# A minibinder for the ribonuclease P protein of Thiomicrospira

A glycine lies in a strand of the binding site, leaving a place where a partner can rest directly against the backbone. It belongs to the target, the ribonuclease P protein component from Thiomicrospira, which faces a 63-residue minibinder with two helices. Every structure and binding outcome here is computed, and none is measured.

Target sequence: MTVLSDSQPVAVAAARLDALARQTLPKTVRLLTPKDYQTAFQQAEKFANRHWTLIVKANQQPLPRLGLAISKKQLARAVWRNRIKRIAREAFRQHKIDLCGYDIVVLGRKGTESVTSAQLHASFEHLIKKIKLSELNKLSVKEQA

Starting binder: MSDDEYETGSMSSEGMMELIREALEGFDEAEETGDMDPEDEDNYFIFRRSLRAILAELEAASQ

The two are predicted to dock like this:
Amino acid sequence: MTVLSDSQPVAVAAARLDALARQTLPKTVRLLTPKDYQTAFQQAEKFANRHWTLIVKANQQPLPRLGLAISKKQLARAVWRNRIKRIAREAFRQHKIDLCGYDIVVLGRKGTESVTSAQLHASFEHLIKKIKLSELNKLSVKEQA
Amino acid sequence: MSDDEYETGSMSSEGMMELIREALEGFDEAEETGDMDPEDEDNYFIFRRSLRAILAELEAASQ
Repeated sequence: MTVLSDSQPVAVAAARLDALARQTLPKTVRLLTPKDYQTAFQQAEKFANRHWTLIVKANQQPLPRLGLAISKKQLARAVWRNRIKRIAREAFRQHKIDLCGYDIVVLGRKGTESVTSAQLHASFEHLIKKIKLSELNKLSVKEQA
Repeated sequence: MSDDEYETGSMSSEGMMELIREALEGFDEAEETGDMDPEDEDNYFIFRRSLRAILAELEAASQ
């Protein structure tokens, strides 16, 4: 048996490999297909507490994605919405590994403009834990019949 | 028979439709007012499309 996987052509195609290496991950941005929509329908779930409301769905991607859908109905001032967005982005960044495979849409909630940043951050982390627990429960049921 | 799922849990299709409509309103408002950061722009496009598709499926099933 002869293994040929390590043949090293001249690095003449380095420009093409450089283009791939320049991107963080292949297909990190993926266009949705009709099958993706059907899958998302079956897996979209609400996760909410006093401070946050999230729509969470499976995304079939290697990385999680965050969408910030905070309306004027929930937080009338732009400065309030921008603060909430910043807090959500930071919590999301700190927990990306825990959210792999999911798309997260964040909705605002009235009254959060007067909650401290530390409380809002901890509250978001609590929902992340609930998302993980829900995933583990689904895997446990699915493992054996 | 409690129905106060204020933290987590399953919800009716009608409840999910309303939640999706709120999210789409939030994305539409961000676009209209320019509150959409460049970092978020691709995700906004993806999510608006997927949420509209989910909403359409839920609405069709409720008829």

All changes are in the binder. Each mutant is built on and compared with the reference, the best design so far, initially the starting binder.

## 1. Ala23Gln, Glu29Gly, Asn43Leu, Glu57Gln

Binder Ala23 grazes target Ile55, Ala69, Val105 and Leu107. Glu29 and Asn43 hydrogen-bond to the target backbone at Lys72 and Leu66, respectively, while Glu57 has no steady partner. With these changes, predicted binding gets far worse. No reliable pose emerges; glutamine may be too large and polar for the hydrophobic surroundings of position 23.

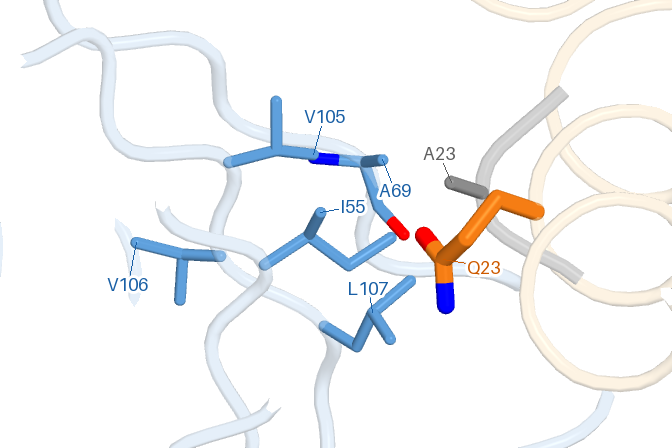
Ala23Gln overlaid on the reference pose near target Ile55, Ala69, Val105 and Leu107, with the old side chain gray, the new orange and target residues blue. In every panel, a dashed line is a polar contact in that particular model; a bond that most other predictions lack is treated as absent in the text.

## 2. Glu39Ser, Asn43Asp, Phe47Leu, Ile54Leu

Binder Glu39 pairs with target Arg93, Asn43 bonds to Leu66, Phe47 covers the strands around Gly67 and Val105, and Ile54 brushes Phe41 and Lys57. The modelled interaction loses much of its strength. The binder cannot be placed confidently, perhaps partly because Asp43 brings a charge against the target backbone.

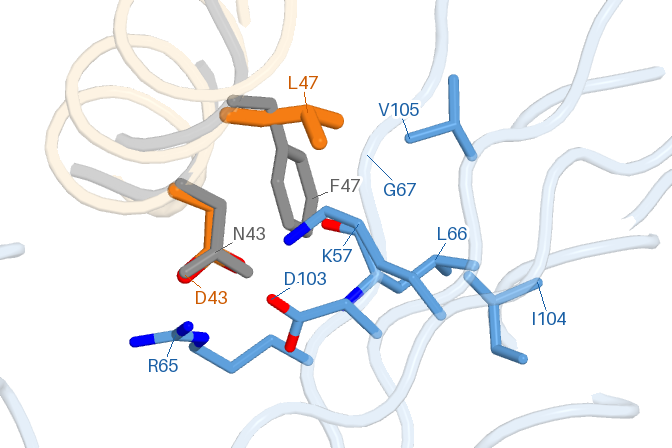
Phe47Leu and Asn43Asp overlaid on the reference pose near target Arg65, Leu66 and Val105.

## 3. Met16Ile, Phe27Tyr, Ser50Gln

Binder Met16 rests on target Glu45, Phe27 covers Gly67 through Ala69 and Val105, and Ser50 grazes Lys57. This set is predicted to fall far short of the reference. Tyr27 keeps the ring's contacts, while Ile16 and Gln50 only skim the target. Lost methionine packing or a poorly accommodated hydroxyl could be responsible.

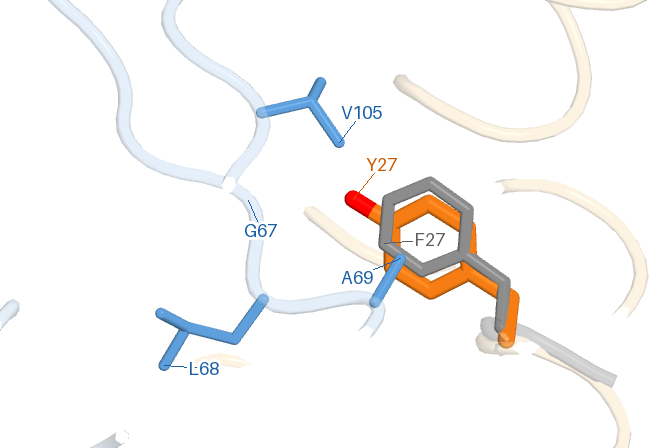
Phe27Tyr beside target Gly67, Leu68, Ala69 and Val105.

## 4. Thr8Asn, Asp37Leu, Asp40Glu

Binder Thr8 lies against target Phe47, and both aspartates form salt bridges with target Arg89. Introduced together, the changes tighten predicted binding, and this mutant becomes the reference. Asn8 adds a hydrogen bond to the backbone of target Ala48. Leu37 leans on Arg89 while Glu40 keeps the bridge, an arrangement that may suit both arginine's hydrocarbon stem and its charged tip.

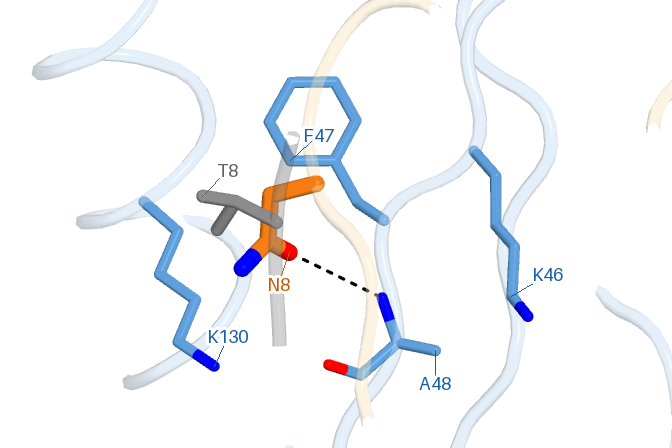
Thr8Asn near target Phe47, Ala48 and Lys130, with the old binder overlaid on the new pose.

## 5. Met11Ala, Glu18Arg, Phe27Leu, Ser50Asp

Binder Met11 touches target Lys46 and Phe27 covers the Gly67 patch, whereas Glu18 and Ser50 lack steady partners. Consider these changes together: they improve predicted binding and are carried forward. Ala11 still reaches Lys46, and Leu27 retains only target Ala69. Asp50 gains a salt bridge with target Lys57, a plausible benefit despite the like charge of target Asp103 nearby.

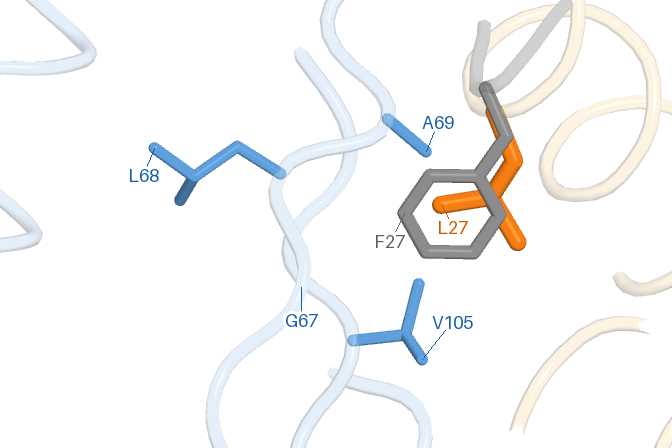
Phe27Leu beside target Gly67, Leu68, Ala69 and Val105.

## 6. Ala23Leu, Leu37Phe, Ile46Val, Phe47Tyr

Binder Ala23 meets target Leu107, Leu37 meets Arg89, and Ile46 and Phe47 share Arg65, with the ring extending to Val105. For this combination, computed binding gets far worse. No dependable pose remains, possibly because added bulk at position 23 or 47 keeps the helices off the strands.

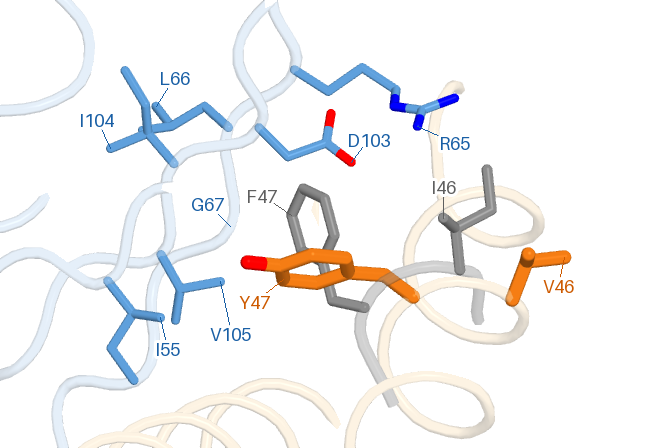
Phe47Tyr and Ile46Val overlaid on the reference pose near target Arg65, Gly67 and Val105.

## 7. Ser10Lys, Ser13Pro, Glu57Ala

Neither binder serine has a steady contact, while Glu57 hydrogen-bonds to target Gln43. The modelled interaction keeps about the same strength, so the reference stays. None of the new residues engages the target, suggesting that the Gln43 bond is dispensable.

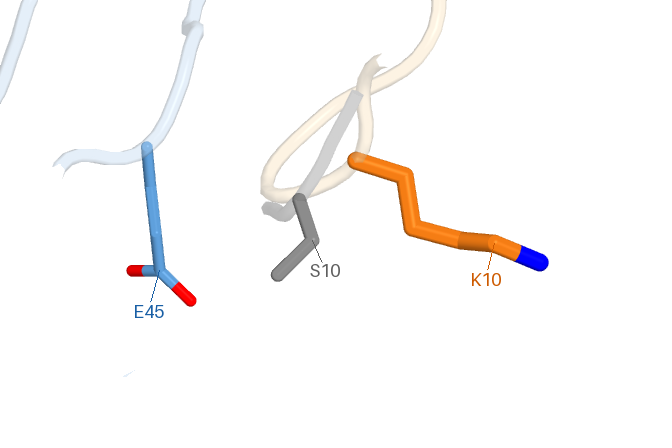
Ser10Lys near target Glu45.

## 8. Asp3Glu, Asn8Thr, Glu40Asp, Ile46Val

Binder Asp3 brushes target Arg50, Asn8 touches Phe47 and Lys130, Glu40 pairs with Arg89, and Ile46 rests on Arg65. This set underperforms the reference in prediction. Thr8 bonds to the backbone of target Ala48 and Asp40 keeps the bridge, but packing thins at positions 8 and 46, which may explain the decline.

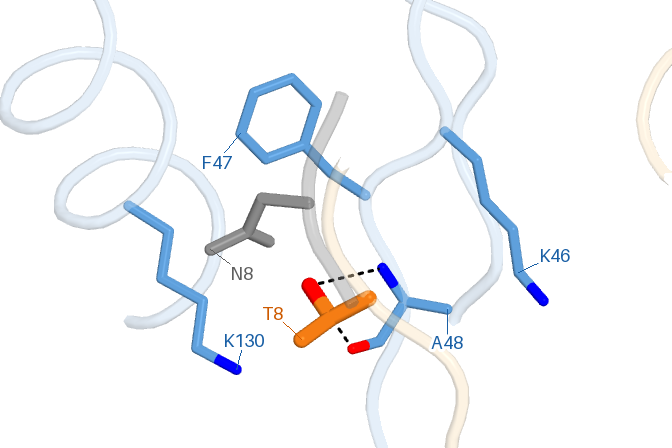
Asn8Thr near target Phe47, Ala48 and Lys130.

## 9. Tyr6Gln, Leu27Phe, Met36Tyr

Binder Tyr6 lies along target Ala48 through Arg50, Leu27 touches Ala69, and Met36 grazes Arg89. Built into the reference, the changes roughly preserve predicted binding and are not retained. Phe27 regains its broad footprint as Gln6 loses contact. These effects may cancel, or both may be small.

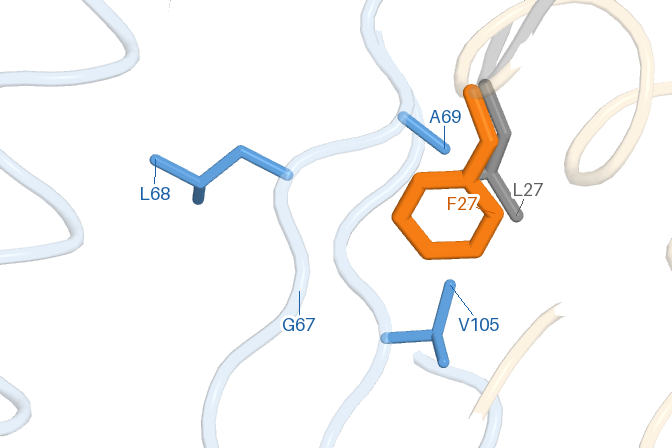
Leu27Phe beside target Gly67, Leu68, Ala69 and Val105.

## 10. Glu22His, Ala23Glu, Glu29Arg, Ile46Phe

Binder Glu22 and Ala23 contact target Leu107, Glu29 holds Ser71 and Lys72, and Ile46 meets Arg65. Taken together, the replacements greatly worsen expected binding. The pose is uncertain, but a larger residue at position 23 again accompanies a large loss, suggesting limited room there.

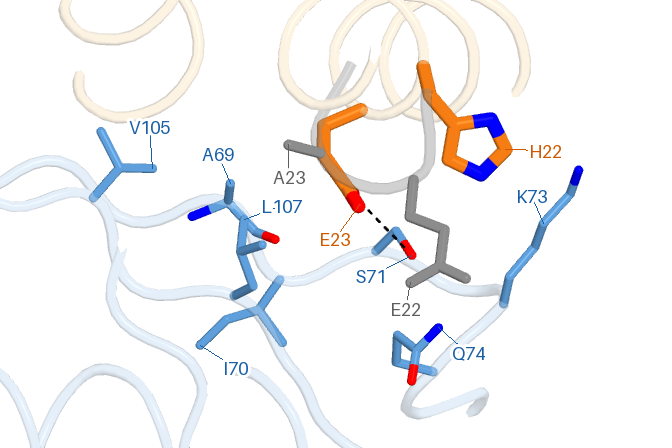
Ala23Glu and Glu22His near target Ala69, Val105 and Leu107.

## 11. Asp3Leu, Tyr6Arg, Tyr44Trp

Binder Asp3 and Tyr6 lie by target Arg50, while Tyr44 touches target Gly67 and bonds to the Leu68 backbone. With these changes, predicted binding stays about where it was, and the reference stands. All three new residues lack steady contacts, although binder Asp35 gains a backbone hydrogen bond with target Lys85. Neither tyrosine appears essential.

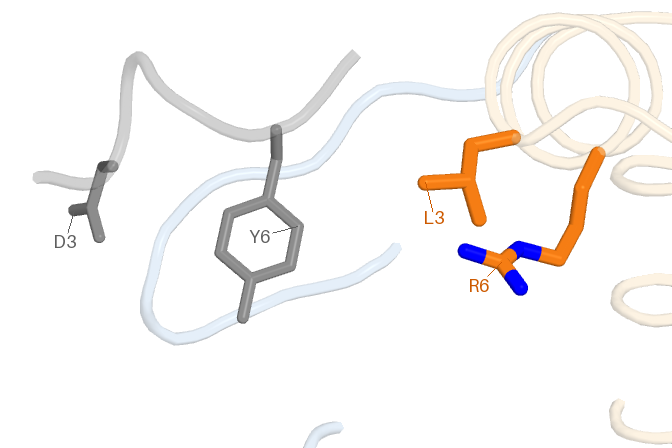
Tyr6Arg and Asp3Leu, with the old binder overlaid on the new pose and no target residue close enough to draw.

## 12. Tyr6His, Leu27Tyr, Asp35Leu

Binder Tyr6 follows target Ala48 through Arg50, Leu27 meets Ala69, and Asp35 forms a salt bridge with Lys85. The modelled interaction weakens sharply. His6 and Leu35 disengage, Tyr27 reaches only Ala69, and binder Tyr44 loses its strand contacts. The missing bridge and the hydroxyl at position 27 are both plausible causes.

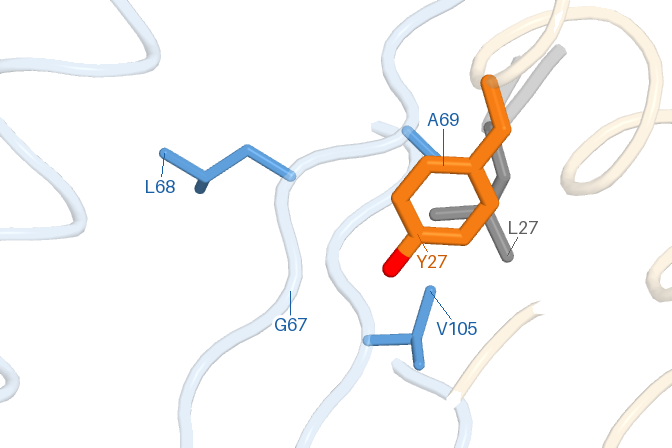
Leu27Tyr beside target Gly67, Leu68, Ala69 and Val105.

## 13. Glu25Ala, Glu29Lys, Phe47Leu

Binder Glu25 pairs with target Lys73, Glu29 holds Ser71 and Lys72, and Phe47 spans Arg65 through Gly67, Asp103 and Val105. This set approximately matches the reference in prediction and is not adopted. Ala25 and Lys29 make no steady contact, Leu47 keeps only Asp103 and Val105, and binder Asn43 loses its hydrogen bond. The contacts do not explain this tolerance, which suggests that Phe47Leu alone does not account for mutant 2.

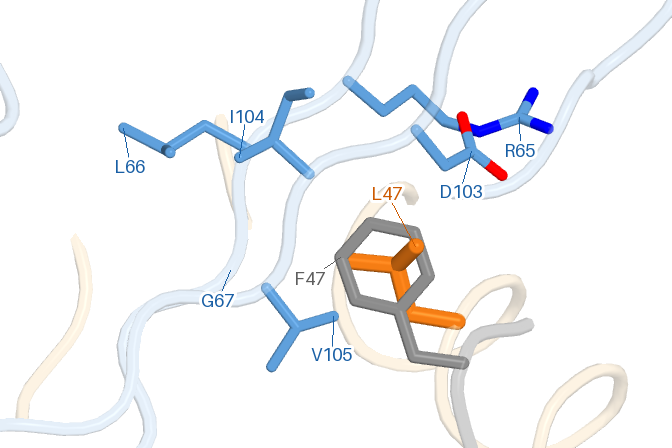
Phe47Leu beside target Arg65, Gly67, Asp103 and Val105.

## 14. Asp4Glu, Tyr6Phe, Gly26Lys, Asp35Glu

Binder Asp4 is unengaged, Tyr6 lines target Ala48 through Arg50, Gly26 skims Leu68, Ala69 and Ser71, and Asp35 pairs with Lys85. Placed in the reference, the changes loosen predicted binding severely. No credible placement results. Three changes are conservative, so suspicion falls on Lys26, which adds a long side chain where the helix approaches the target.

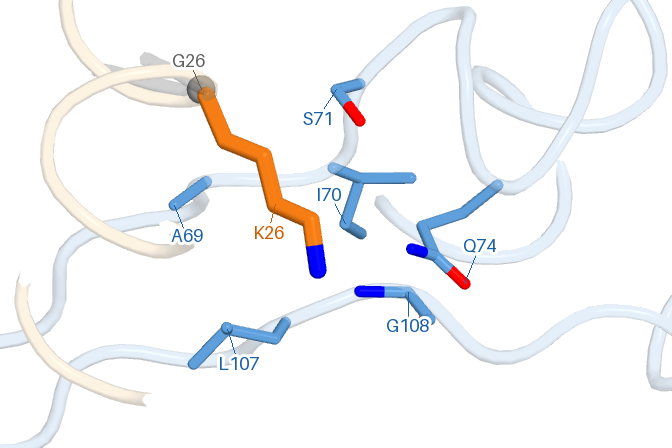
Gly26Lys overlaid on the reference pose near target Ala69, Ser71 and Leu107.

## 15. Ala11Met, Leu27Met, Leu37Asp, Glu40Asp

Binder Ala11 touches target Lys46, Leu27 touches Ala69, and Leu37 and Glu40 share Arg89. Consider this combination, which makes computed binding far worse. Both methionines make contact and both aspartates bridge to Arg89, but binder Met16 leaves Lys46 and Tyr44 leaves the strand. Leucine with glutamate may suit Arg89 better than paired aspartates, though no change is isolated.

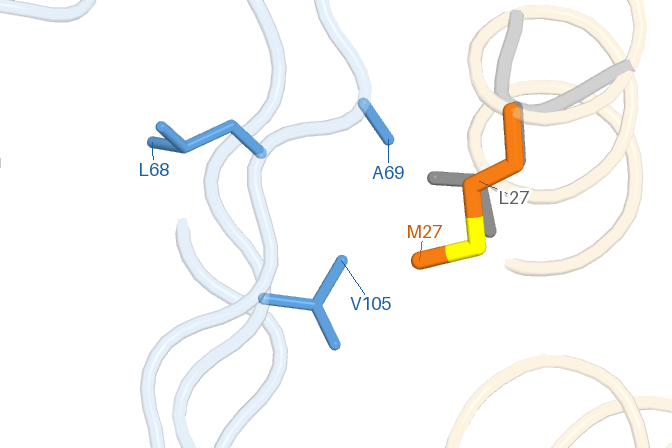
Leu27Met near target Leu68, Ala69 and Val105, with the old binder overlaid on the new pose.

## 16. Glu25Gln, Gly26Asp, Asp50Gln

Binder Glu25 and Asp50 pair with target Lys73 and Lys57, respectively, and Gly26 sits near target Ala69. For this mutant, predicted binding gets far worse. Its position on the target is unresolved. Crowding at position 26 would fit mutant 14, but removing the charges behind both salt bridges could also matter.

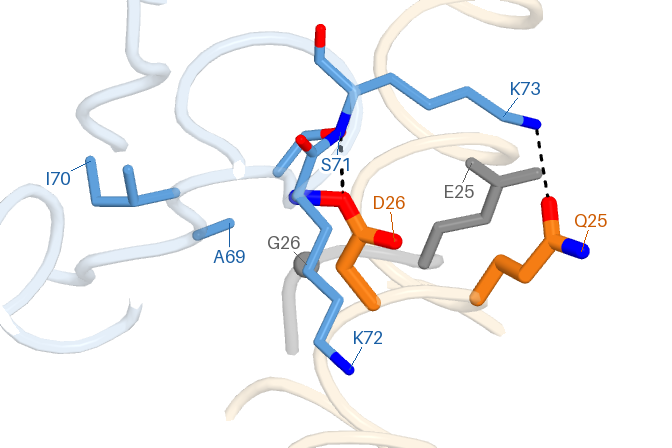
Gly26Asp and Glu25Gln near target Ala69, Ser71 and Lys73.

## 17. Ala11Glu, Glu29Asp, Glu40Tyr

Binder Ala11 meets target Lys46, Glu29 holds Ser71 and Lys72, and Glu40 pairs with Arg89. The modelled interaction loses strength against the reference. Glu11 gains a bridge to Lys46 and Asp29 keeps the backbone bond, but Tyr40 only brushes Arg89. Losing that charge pair may outweigh the gains; binder Asp35 also shifts its bridge from target Lys85 to Arg81.

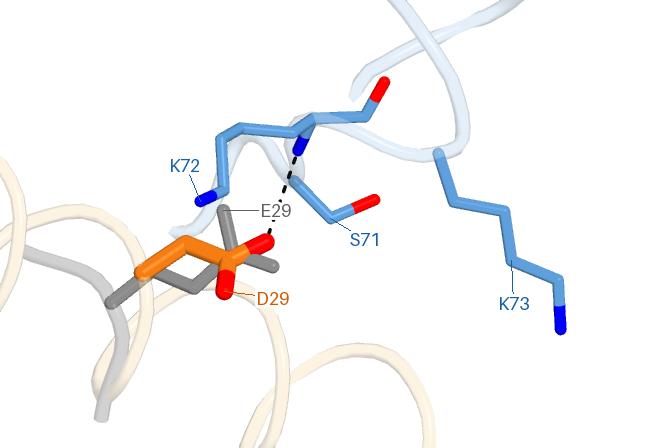
Glu29Asp beside target Ser71, Lys72 and Lys73.

## 18. Glu31His, Asp42Glu, Glu57Ala

Binder Glu31 and Asp42 have no steady partners, while Glu57 bonds to target Gln43. This set outperforms the reference in prediction and is kept. None of the new residues contacts the target steadily. Elsewhere, binder Glu29 gains packing against target Lys72 and Asp35 a backbone hydrogen bond with Lys85, while Tyr44 disengages. The contacts offer no clear explanation, so the benefit may be indirect.

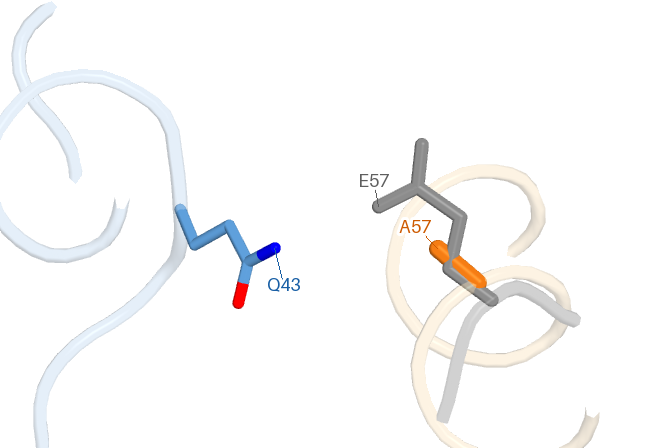
Glu57Ala near target Gln43.

## What the target favors

Mutant 18 is the best design overall, combining its own changes with those of mutants 4 and 5. Its interface is modelled confidently, and its predicted binding is far better than that of the starting binder.

Final binder: MSDDEYENGSASSEGMMRLIREALEGLDEAHETGDMLPEEEENYFIFRRDLRAILAALEAASQ

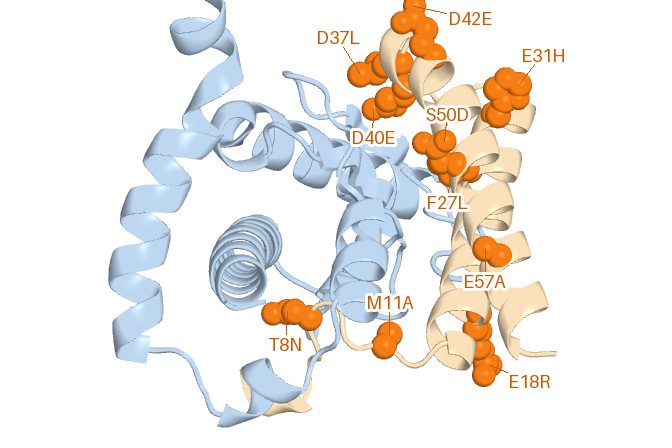
The final complex, with the target pale blue, the binder pale orange and side chains that differ from the start as orange spheres.

Because every mutant combines changes, preferences at single positions remain inferences. The predictions favor hydrophobic cover over target Gly67, Ala69 and Val105, supplied by leucine or phenylalanine at binder positions 27 and 47. Beside these, binder Ile46 rests on target Arg65 and Asn43 bonds to the Leu66 backbone, while Asn8 lies against target Phe47.

Around this center, the predictions favor acidic side chains facing basic ones: binder Asp35 at target Lys85, Asp50 at Lys57, and Glu40 at Arg89, with Leu37 packed alongside. Additional salt bridges do not guarantee improvement.

The predictions also favor keeping binder Ala23 and Gly26 small, since every mutant that enlarges either loses a reliable pose. The changes they argue against are added bulk at those positions, tyrosine at 27 or 47, and removal of the negative charge at 35, 40 or 50.